Researcher: The target is UPF0225 protein PA14_50900 from Pseudomonas aeruginosa.

Target sequence: MTQPTCPCGSGDPLDDCCGRYHQGHPAPTAEALMRSRYSAYALGLVDYLRDTTLPAQQAGLDLDGIRAWSHGSTWLGLEVENHEVLGGQPEHARVTFVARWHDAEGEHAHRECSGFVQRNGRWYFLDPTVALKLGRNDPCPCGAGGKLKKCCGPWIT

Starting minibinder: GEEDRERAERVADSFEGSPSYHRARKIIREAKKKGKSKEEAIKGIAEMLMEKGYSKKVAEILARLIYEQYEANQ

Here is the predicted structure of the unmutated complex.
Amino acid sequence: MTQPTCPCGSGDPLDDCCGRYHQGHPAPTAEALMRSRYSAYALGLVDYLRDTTLPAQQAGLDLDGIRAWSHGSTWLGLEVENHEVLGGQPEHARVTFVARWHDAEGEHAHRECSGFVQRNGRWYFLDPTVALKLGRNDPCPCGAGGKLKKCCGPWIT
Amino acid sequence: GEEDRERAERVADSFEGSPSYHRARKIIREAKKKGKSKEEAIKGIAEMLMEKGYSKKVAEILARLIYEQYEANQ
């Protein structure tokens, strides 16, 4: 049986690419996580999108909206423009990309520079659109113990 | 404050890649069909954002940025 090609545009079969991460293997880099999240949108894997978002933000996710966007769109492709490891403790990274999709309102291209944090061997997406009611001097919700403003704050406050 | 503006700008940069994008565009379209003003549409977007947990200051700034992005893309 023919393996489907990975939606992320790597050219590899899904099972040899993002499918590994969908099945539970931790993505080894922020870029790999970002590609796997794009593929999850294309494949309707809403739980994966929730589970790979910073745990403290997961309760605030609009899962119905994510599902509607995923299922209501034809996903046209992904281009990764840059991946930068920022370092720090915990480690942060950013990925700049363009995602393209078609829906009832036409074709869309969205360029974004997304932030990511690594905790306990796993990368998590830092969702700028999920509001948390935290002050800049509160402990970072990533659980590393530092102040929010000096940790994930630039991405989620 | 300046921190609220910076937060709103970061969110606006990501907004088209979020599920709230569709909701905000619908609010704008409905407001235009009903003959509502720009400011009335912005208020509606801000109310939606406050329901999602944004502070009033961030929601108001963000709503205006979203409206202006929508208008620029028409």

Modeller: All structures and outcomes here are computed, with nothing measured in a lab.

Researcher: What does R29E do to the binder in round one?

Modeller: It ranks lower, so the starting design remains the template. Arg29, on binder helix 2, forms a salt bridge with target Glu105, and with glutamate there the binder cannot be placed reliably. The charge reversal probably turns attraction into repulsion.

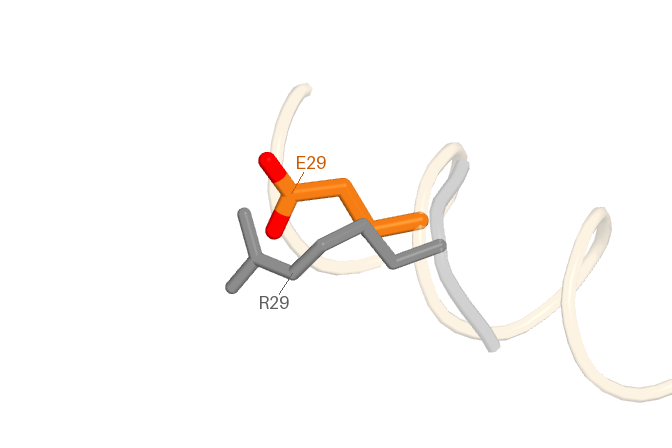
R29E with the old binder laid onto the new pose, old side chain gray and new orange; target residues are blue in close-ups, though none is near enough here. Only one of the repeated predictions is pictured each time, with dashes for its possible hydrogen bonds; the discussion ignores those that don't recur across predictions.

Researcher: How about S20Y?

Modeller: It comes out far ahead in the prediction and becomes the template. Ser20 on helix 2 has no stable partner, whereas tyrosine hydrogen-bonds to the backbone of target Thr129, plausibly thanks to its longer reach. The pose also shifts: binder Arg7, Arg10 and Asp13 gain contacts with target Val130, Pro128 and His110 respectively, while binder Ser18 leaves Thr129.

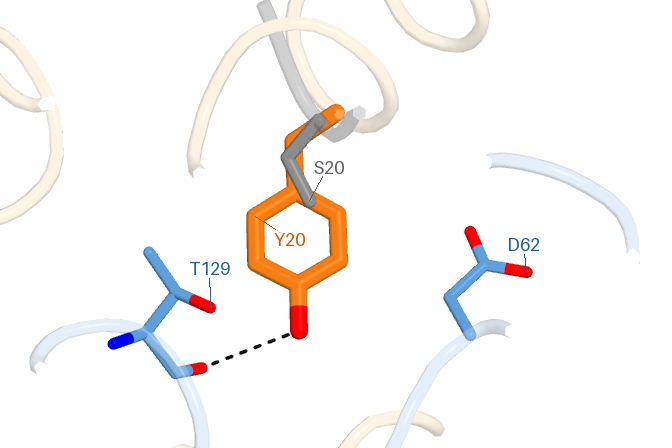
S20Y with target Asp62 and Thr129.

Researcher: And R7M+F15L+P19Q?

Modeller: That ranks far lower and is dropped. In the template, Phe15 on helix 2 sits in a largely aromatic target pocket of Tyr41, Trp69, Trp75, Ala99, Trp101 and His110. Binder Pro19 rests against target Gly65, Ile66 and Trp69, and Arg7 on helix 1 bonds to the target backbone at Pro128 and Val130. The variant has no trustworthy pose. Leucine may fill the pocket poorly, but any of these substitutions could contribute.

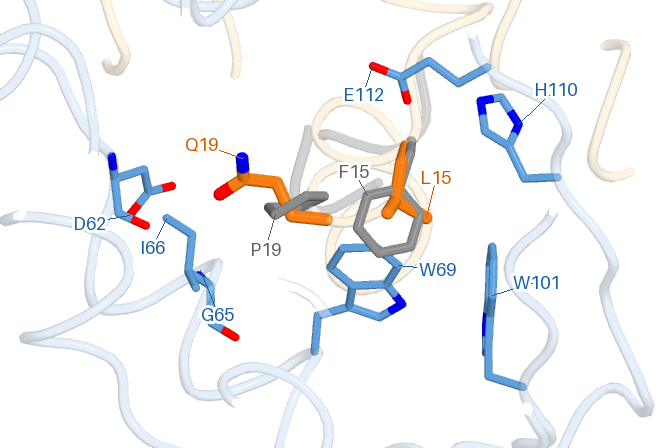
F15L+P19Q with target residues including Ile66, Trp69, Trp101 and His110.

Researcher: Round four is E16Q+S18N+P19V, all on helix 2.

Modeller: This is expected to be a much stronger binder, and it is the new template. Binder Glu16 lies near the like charge of target Glu112; neutral Gln16 keeps its contact with target Phe125, adds Asp127 and Thr129, and hydrogen-bonds to Tyr41. Binder Asn18 keeps serine's contact with target Trp69, reaches Trp101 and bonds to His110. Binder Val19 covers proline's patch plus target Asp62. Fuller packing may explain the gain, though no substitution is isolated.

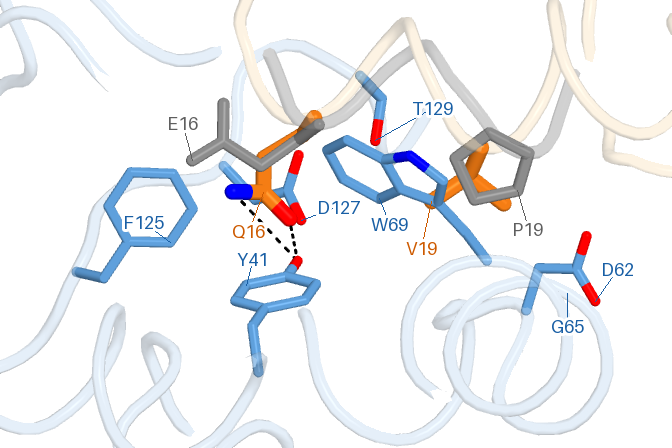
E16Q+P19V with target residues including Tyr41, Asp62, Trp69 and Phe125.

Researcher: What comes of D13N+G44A+K57E?

Modeller: It ranks about level, and the template stays. Binder position 13, on helix 1, bonds to target His110 through its own backbone, which asparagine preserves. Positions 44 and 57, on helices 3 and 4, make no lasting target contact before or after.

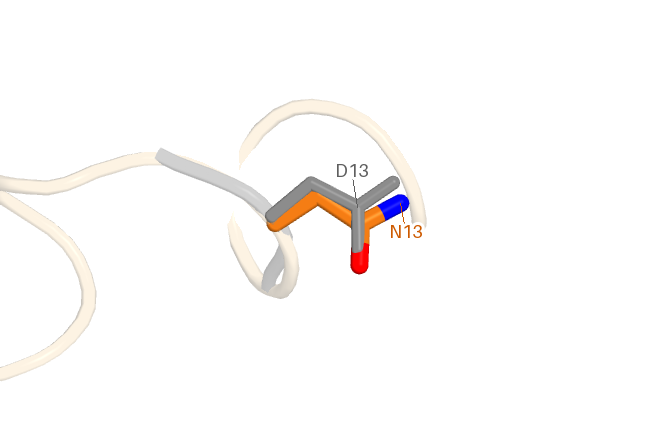
D13N, with no target residue near enough to draw.

Researcher: And D13N+K32L+K57E?

Modeller: It is predicted to be harmless, but is not adopted. The backbone bond to target His110 persists, and neither binder position 32, on helix 2, nor 57 engages the target in either form.

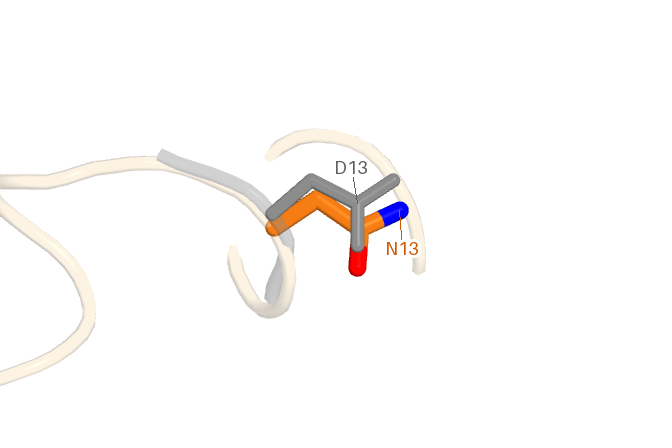
Close-up of D13N, without nearby target residues.

Researcher: Round seven brings Q16D+Y21R+K52F.

Modeller: The set is expected to hurt and is discarded. Binder Asp16 keeps the bond to target Tyr41 and gains a salt bridge with Arg37, but sits near acidic Glu112 and Asp127. On helix 2, Tyr21 hydrogen-bonds to target Glu105, whereas arginine only grazes target His110. On helix 3, Phe52 still touches target Asp62 but cannot form lysine's salt bridge. Those lost polar contacts could account for the drop.

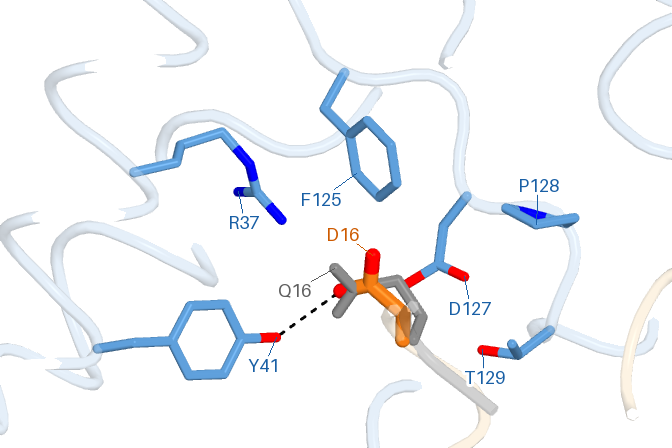
Q16D with target residues including Arg37, Tyr41, Phe125 and Asp127.

Researcher: What about Q16D+K52N+Y54F?

Modeller: It also comes out behind in the prediction, so the template holds. Binder Asp16 meets the same mixed charges, and Asn52 gives up the salt bridge to target Asp62. In a binder loop, Phe54 lies against target Thr129 but loses tyrosine's hydrogen bond to its backbone. This round and the previous one both remove binder Lys52, which suggests its charge matters, though they also share Q16D.

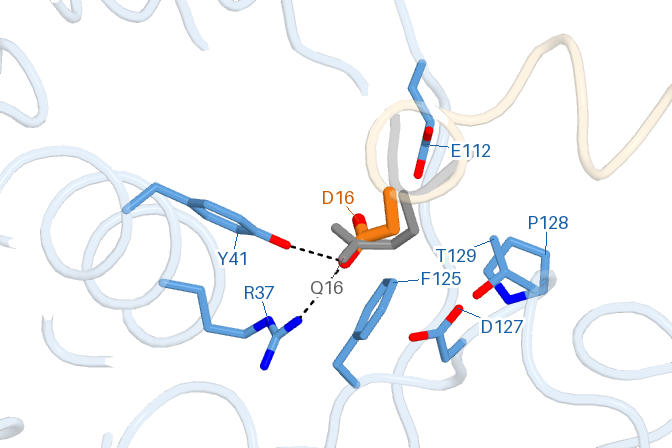
Q16D amid target residues including Arg37, Glu112 and Asp127.

Researcher: How does D13N fare alone?

Modeller: The ranking hardly moves, and the template is unchanged. The backbone bond to target His110 survives, so the charge here seems unimportant. Binder Asn18 loses its own bond to His110 at no evident cost.

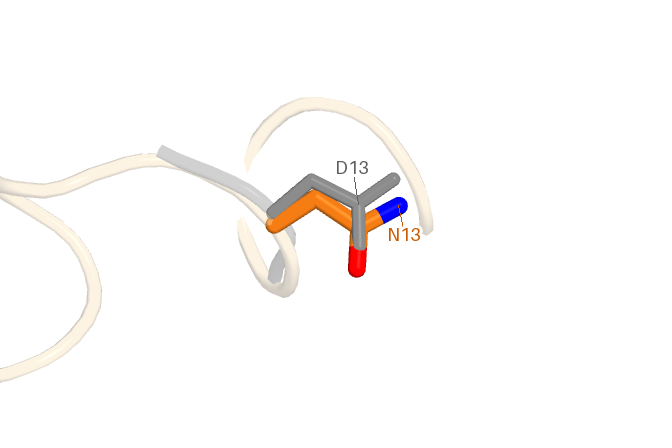
D13N, with no target residue within drawing range.

Researcher: And R7V?

Modeller: It is predicted to be harmless, without replacing the template. Binder Arg7 bonds to the backbone of target Pro128 and leans on Thr157, while valine merely brushes Thr157. Those contacts appear dispensable, which points toward F15L or P19Q in round three, although methionine may behave differently from valine.

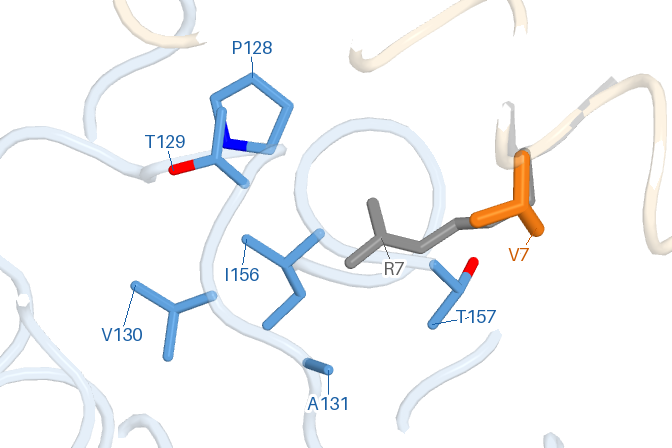
R7V with target residues including Pro128, Val130 and Thr157.

Researcher: Round eleven is D13N+Q16E+E47K.

Modeller: It ranks alongside the template, which stays. Binder Glu16 loses the bond to target Tyr41 and lies near the negative charges of Glu112 and Asp127. Binder Asn13 keeps its backbone bond, and position 47 on helix 3 has no steady partner either way. New hydrogen bonds, from binder His22 to target Trp69 and binder Asn73 to target Glu105, may compensate. Still, removing a charge now looks insufficient to explain round four.

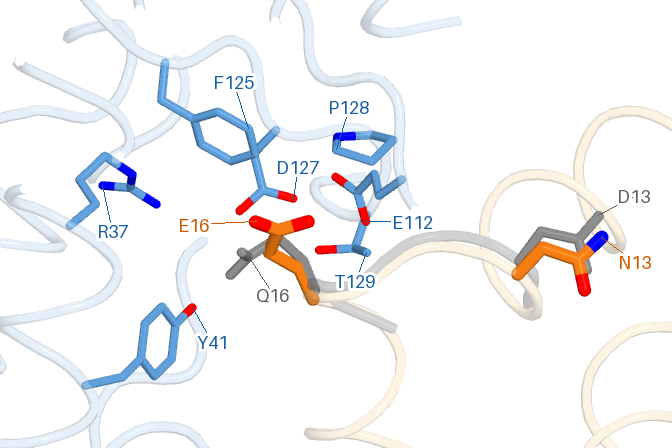
Q16E+D13N with target residues including Tyr41, Glu112 and Asp127.

Researcher: What happens with Q16E+G17L+Y70D?

Modeller: It falls far behind in the prediction and is set aside. Binder Glu16 again faces the target's acids, which the previous round tolerates. Leu17 on helix 2 only skims target Thr129, as glycine does, and Asp70 on helix 4 loses tyrosine's faint touch on target Glu105. These contacts do not explain so large a fall. Perhaps glycine permits a backbone shape that leucine disfavors.

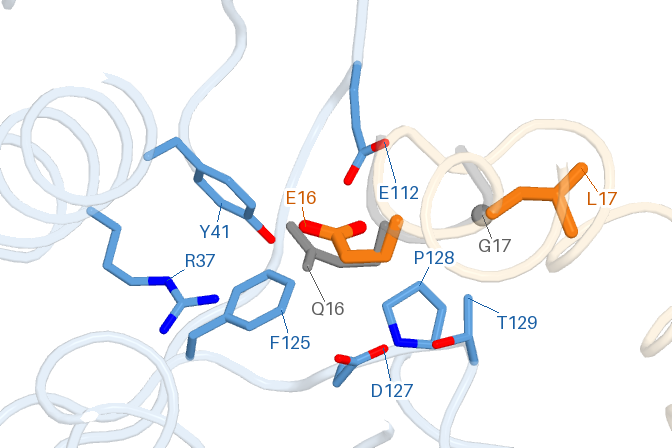
Q16E+G17L with target residues including Glu112, Phe125 and Thr129.

Researcher: And V11Y+H22Y+R25L?

Modeller: That is expected to be a much weaker binder and is not kept. Tyr11 on helix 1 adds target Pro128 to valine's contact with Thr129. Tyr22 on helix 2 stays on target Trp69, leaves Ala68 and bonds to Trp101 and Asp103. Binder Leu25, however, loses arginine's salt bridges to target Asp103 and Glu105. Leaving that acidic loop without its positive partner is a plausible cause, though the bulky tyrosines may also fit badly.

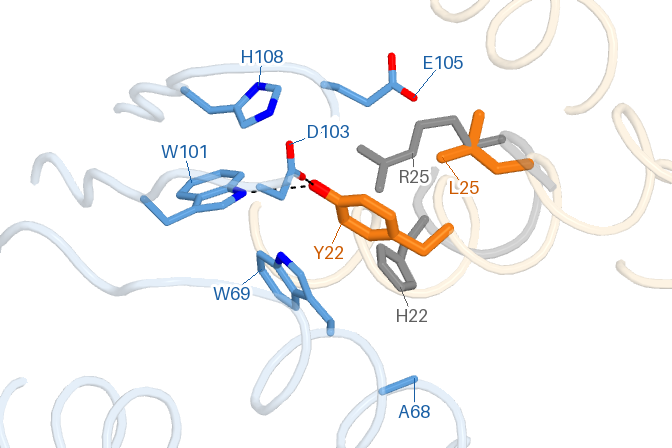
H22Y+R25L with target residues including Trp69, Trp101, Asp103 and Glu105.

Researcher: Round fourteen combines R10Q+D13N+Q16D.

Modeller: It comes out even in the prediction, leaving the template in place. Gln10 on helix 1 keeps arginine's contacts with target Pro128 and Thr157 and adds bonds to the backbone of Pro154 and Trp155. Binder Asn13 behaves as before, and Asp16 again pairs with target Arg37 beside the acids. Aspartate can evidently be tolerated, which shifts suspicion to its companions in rounds seven and eight, unless Gln10 offsets a cost here.

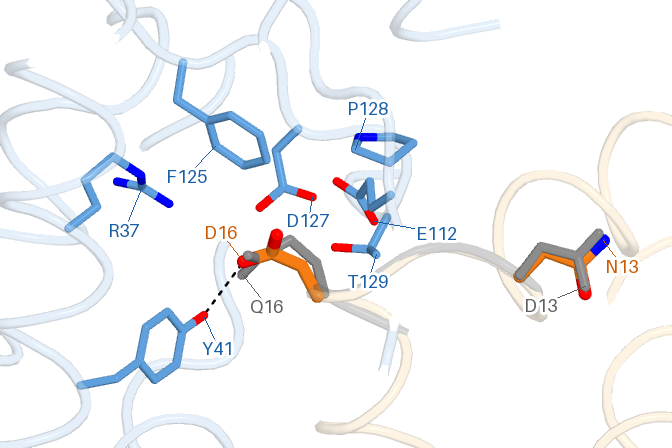
Q16D+D13N with target residues including Arg37, Tyr41 and Glu112.

Researcher: How about E2L+D13N+I66F?

Modeller: It ranks slightly higher and becomes the template. Binder positions 2 and 66, on helices 1 and 4, have no stable target contact before or after, and Asn13 keeps the bond to target His110. Elsewhere, binder Tyr20 gains contact with target Asp62 and binder Asn73 bonds to target Glu105, while binder Asn18 loses its His110 bond. Since D13N alone is neutral, the small gain may be an indirect effect of the other substitutions.

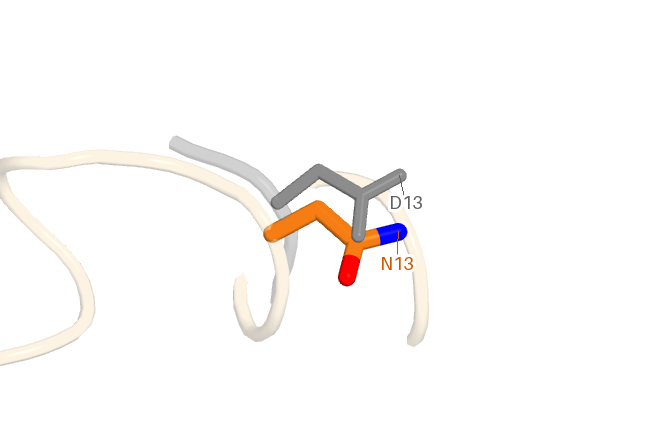
D13N, with no target residue close enough to appear.

Researcher: What does S14K+N18F+R23N do?

Modeller: It is predicted to be harmful and is dropped. In a binder loop, Lys14 presses against target Glu112 and Pro128, which serine only brushes. Binder Phe18 adds target His110 to asparagine's contacts with Trp69 and Trp101. On helix 2, however, Asn23 loses arginine's salt bridge to target Asp62. That loss may outweigh the added packing, echoing the rounds that remove binder Lys52.

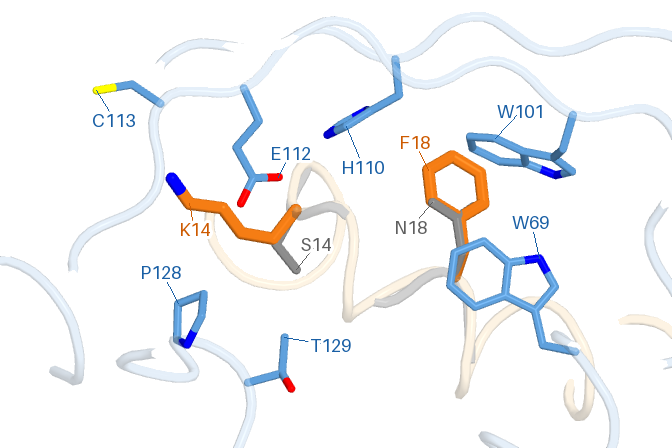
S14K+N18F with target residues including Trp69, Trp101, His110 and Glu112.

Researcher: And N13E+N18S+Y54F?

Modeller: It ranks about the same, so the template stands. Binder Glu13 keeps the backbone bond to target His110. Binder Ser18 holds target Trp69 but loses Trp101, and binder Phe54 trades the bond to target Thr129 for a glancing touch. By inference, Y54F is a less likely culprit in round eight, and S18N a less likely source of round four's gain.

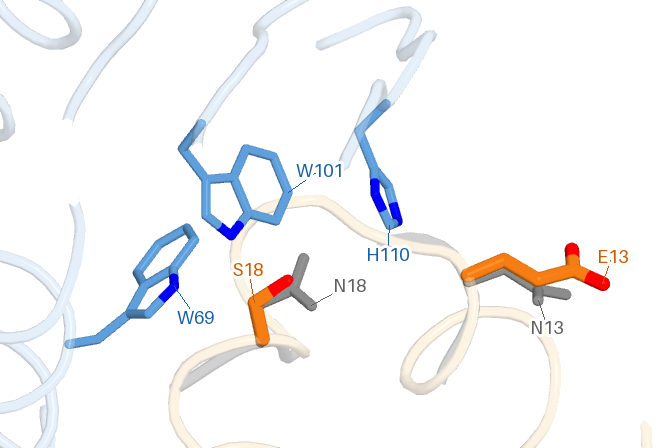
N18S+N13E with target Trp69, Trp101 and His110.

Researcher: Which design is best overall?

Modeller: The template from round fifteen, carrying E2L+D13N+E16Q+S18N+P19V+S20Y+I66F. It ranks far higher than the start, and its interface is predicted with confidence.

Final sequence: GLEDRERAERVANSFQGNVYYHRARKIIREAKKKGKSKEEAIKGIAEMLMEKGYSKKVAEILARLFYEQYEANQ

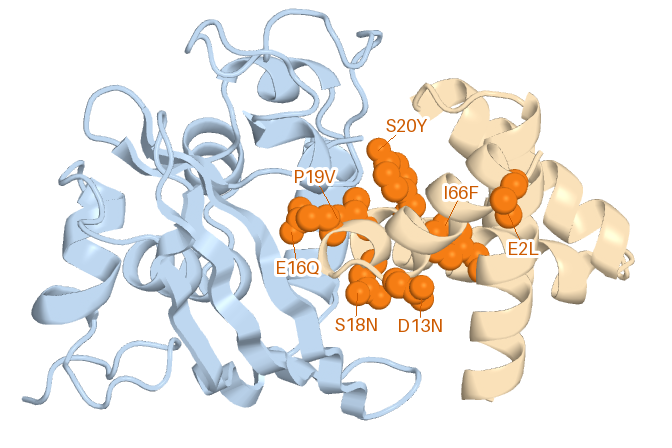
The whole final complex, with the target pale blue, the binder pale orange and side chains that differ from the start as orange spheres.

Researcher: What does this target want from a binder?

Modeller: The predictions favor an interface carried by binder helix 2, with aromatic Phe15 in the pocket around target Trp69 and Trp101, and compact, nonpolar Val19 against target Gly65 and Ile66. Tyrosine at binder position 20 is the only substitution to bring a large gain alone. Binder position 16 suits glutamine, bonded to target Tyr41, though acids pass in some combinations.

They also favor positive side chains facing the target's acids: binder Arg23 and Lys52 at target Asp62, and binder Arg25 at target Asp103 and Glu105, with binder Tyr21 also bonding to Glu105. Binder positions 7, 10, 13, 18 and 54 accept at least some changes.

The predictions argue against glutamate at binder position 29. Less certainly, because those substitutions come in groups, they argue against removing the salt bridges, shrinking Phe15, making position 19 polar or putting a bulky residue in place of Gly17.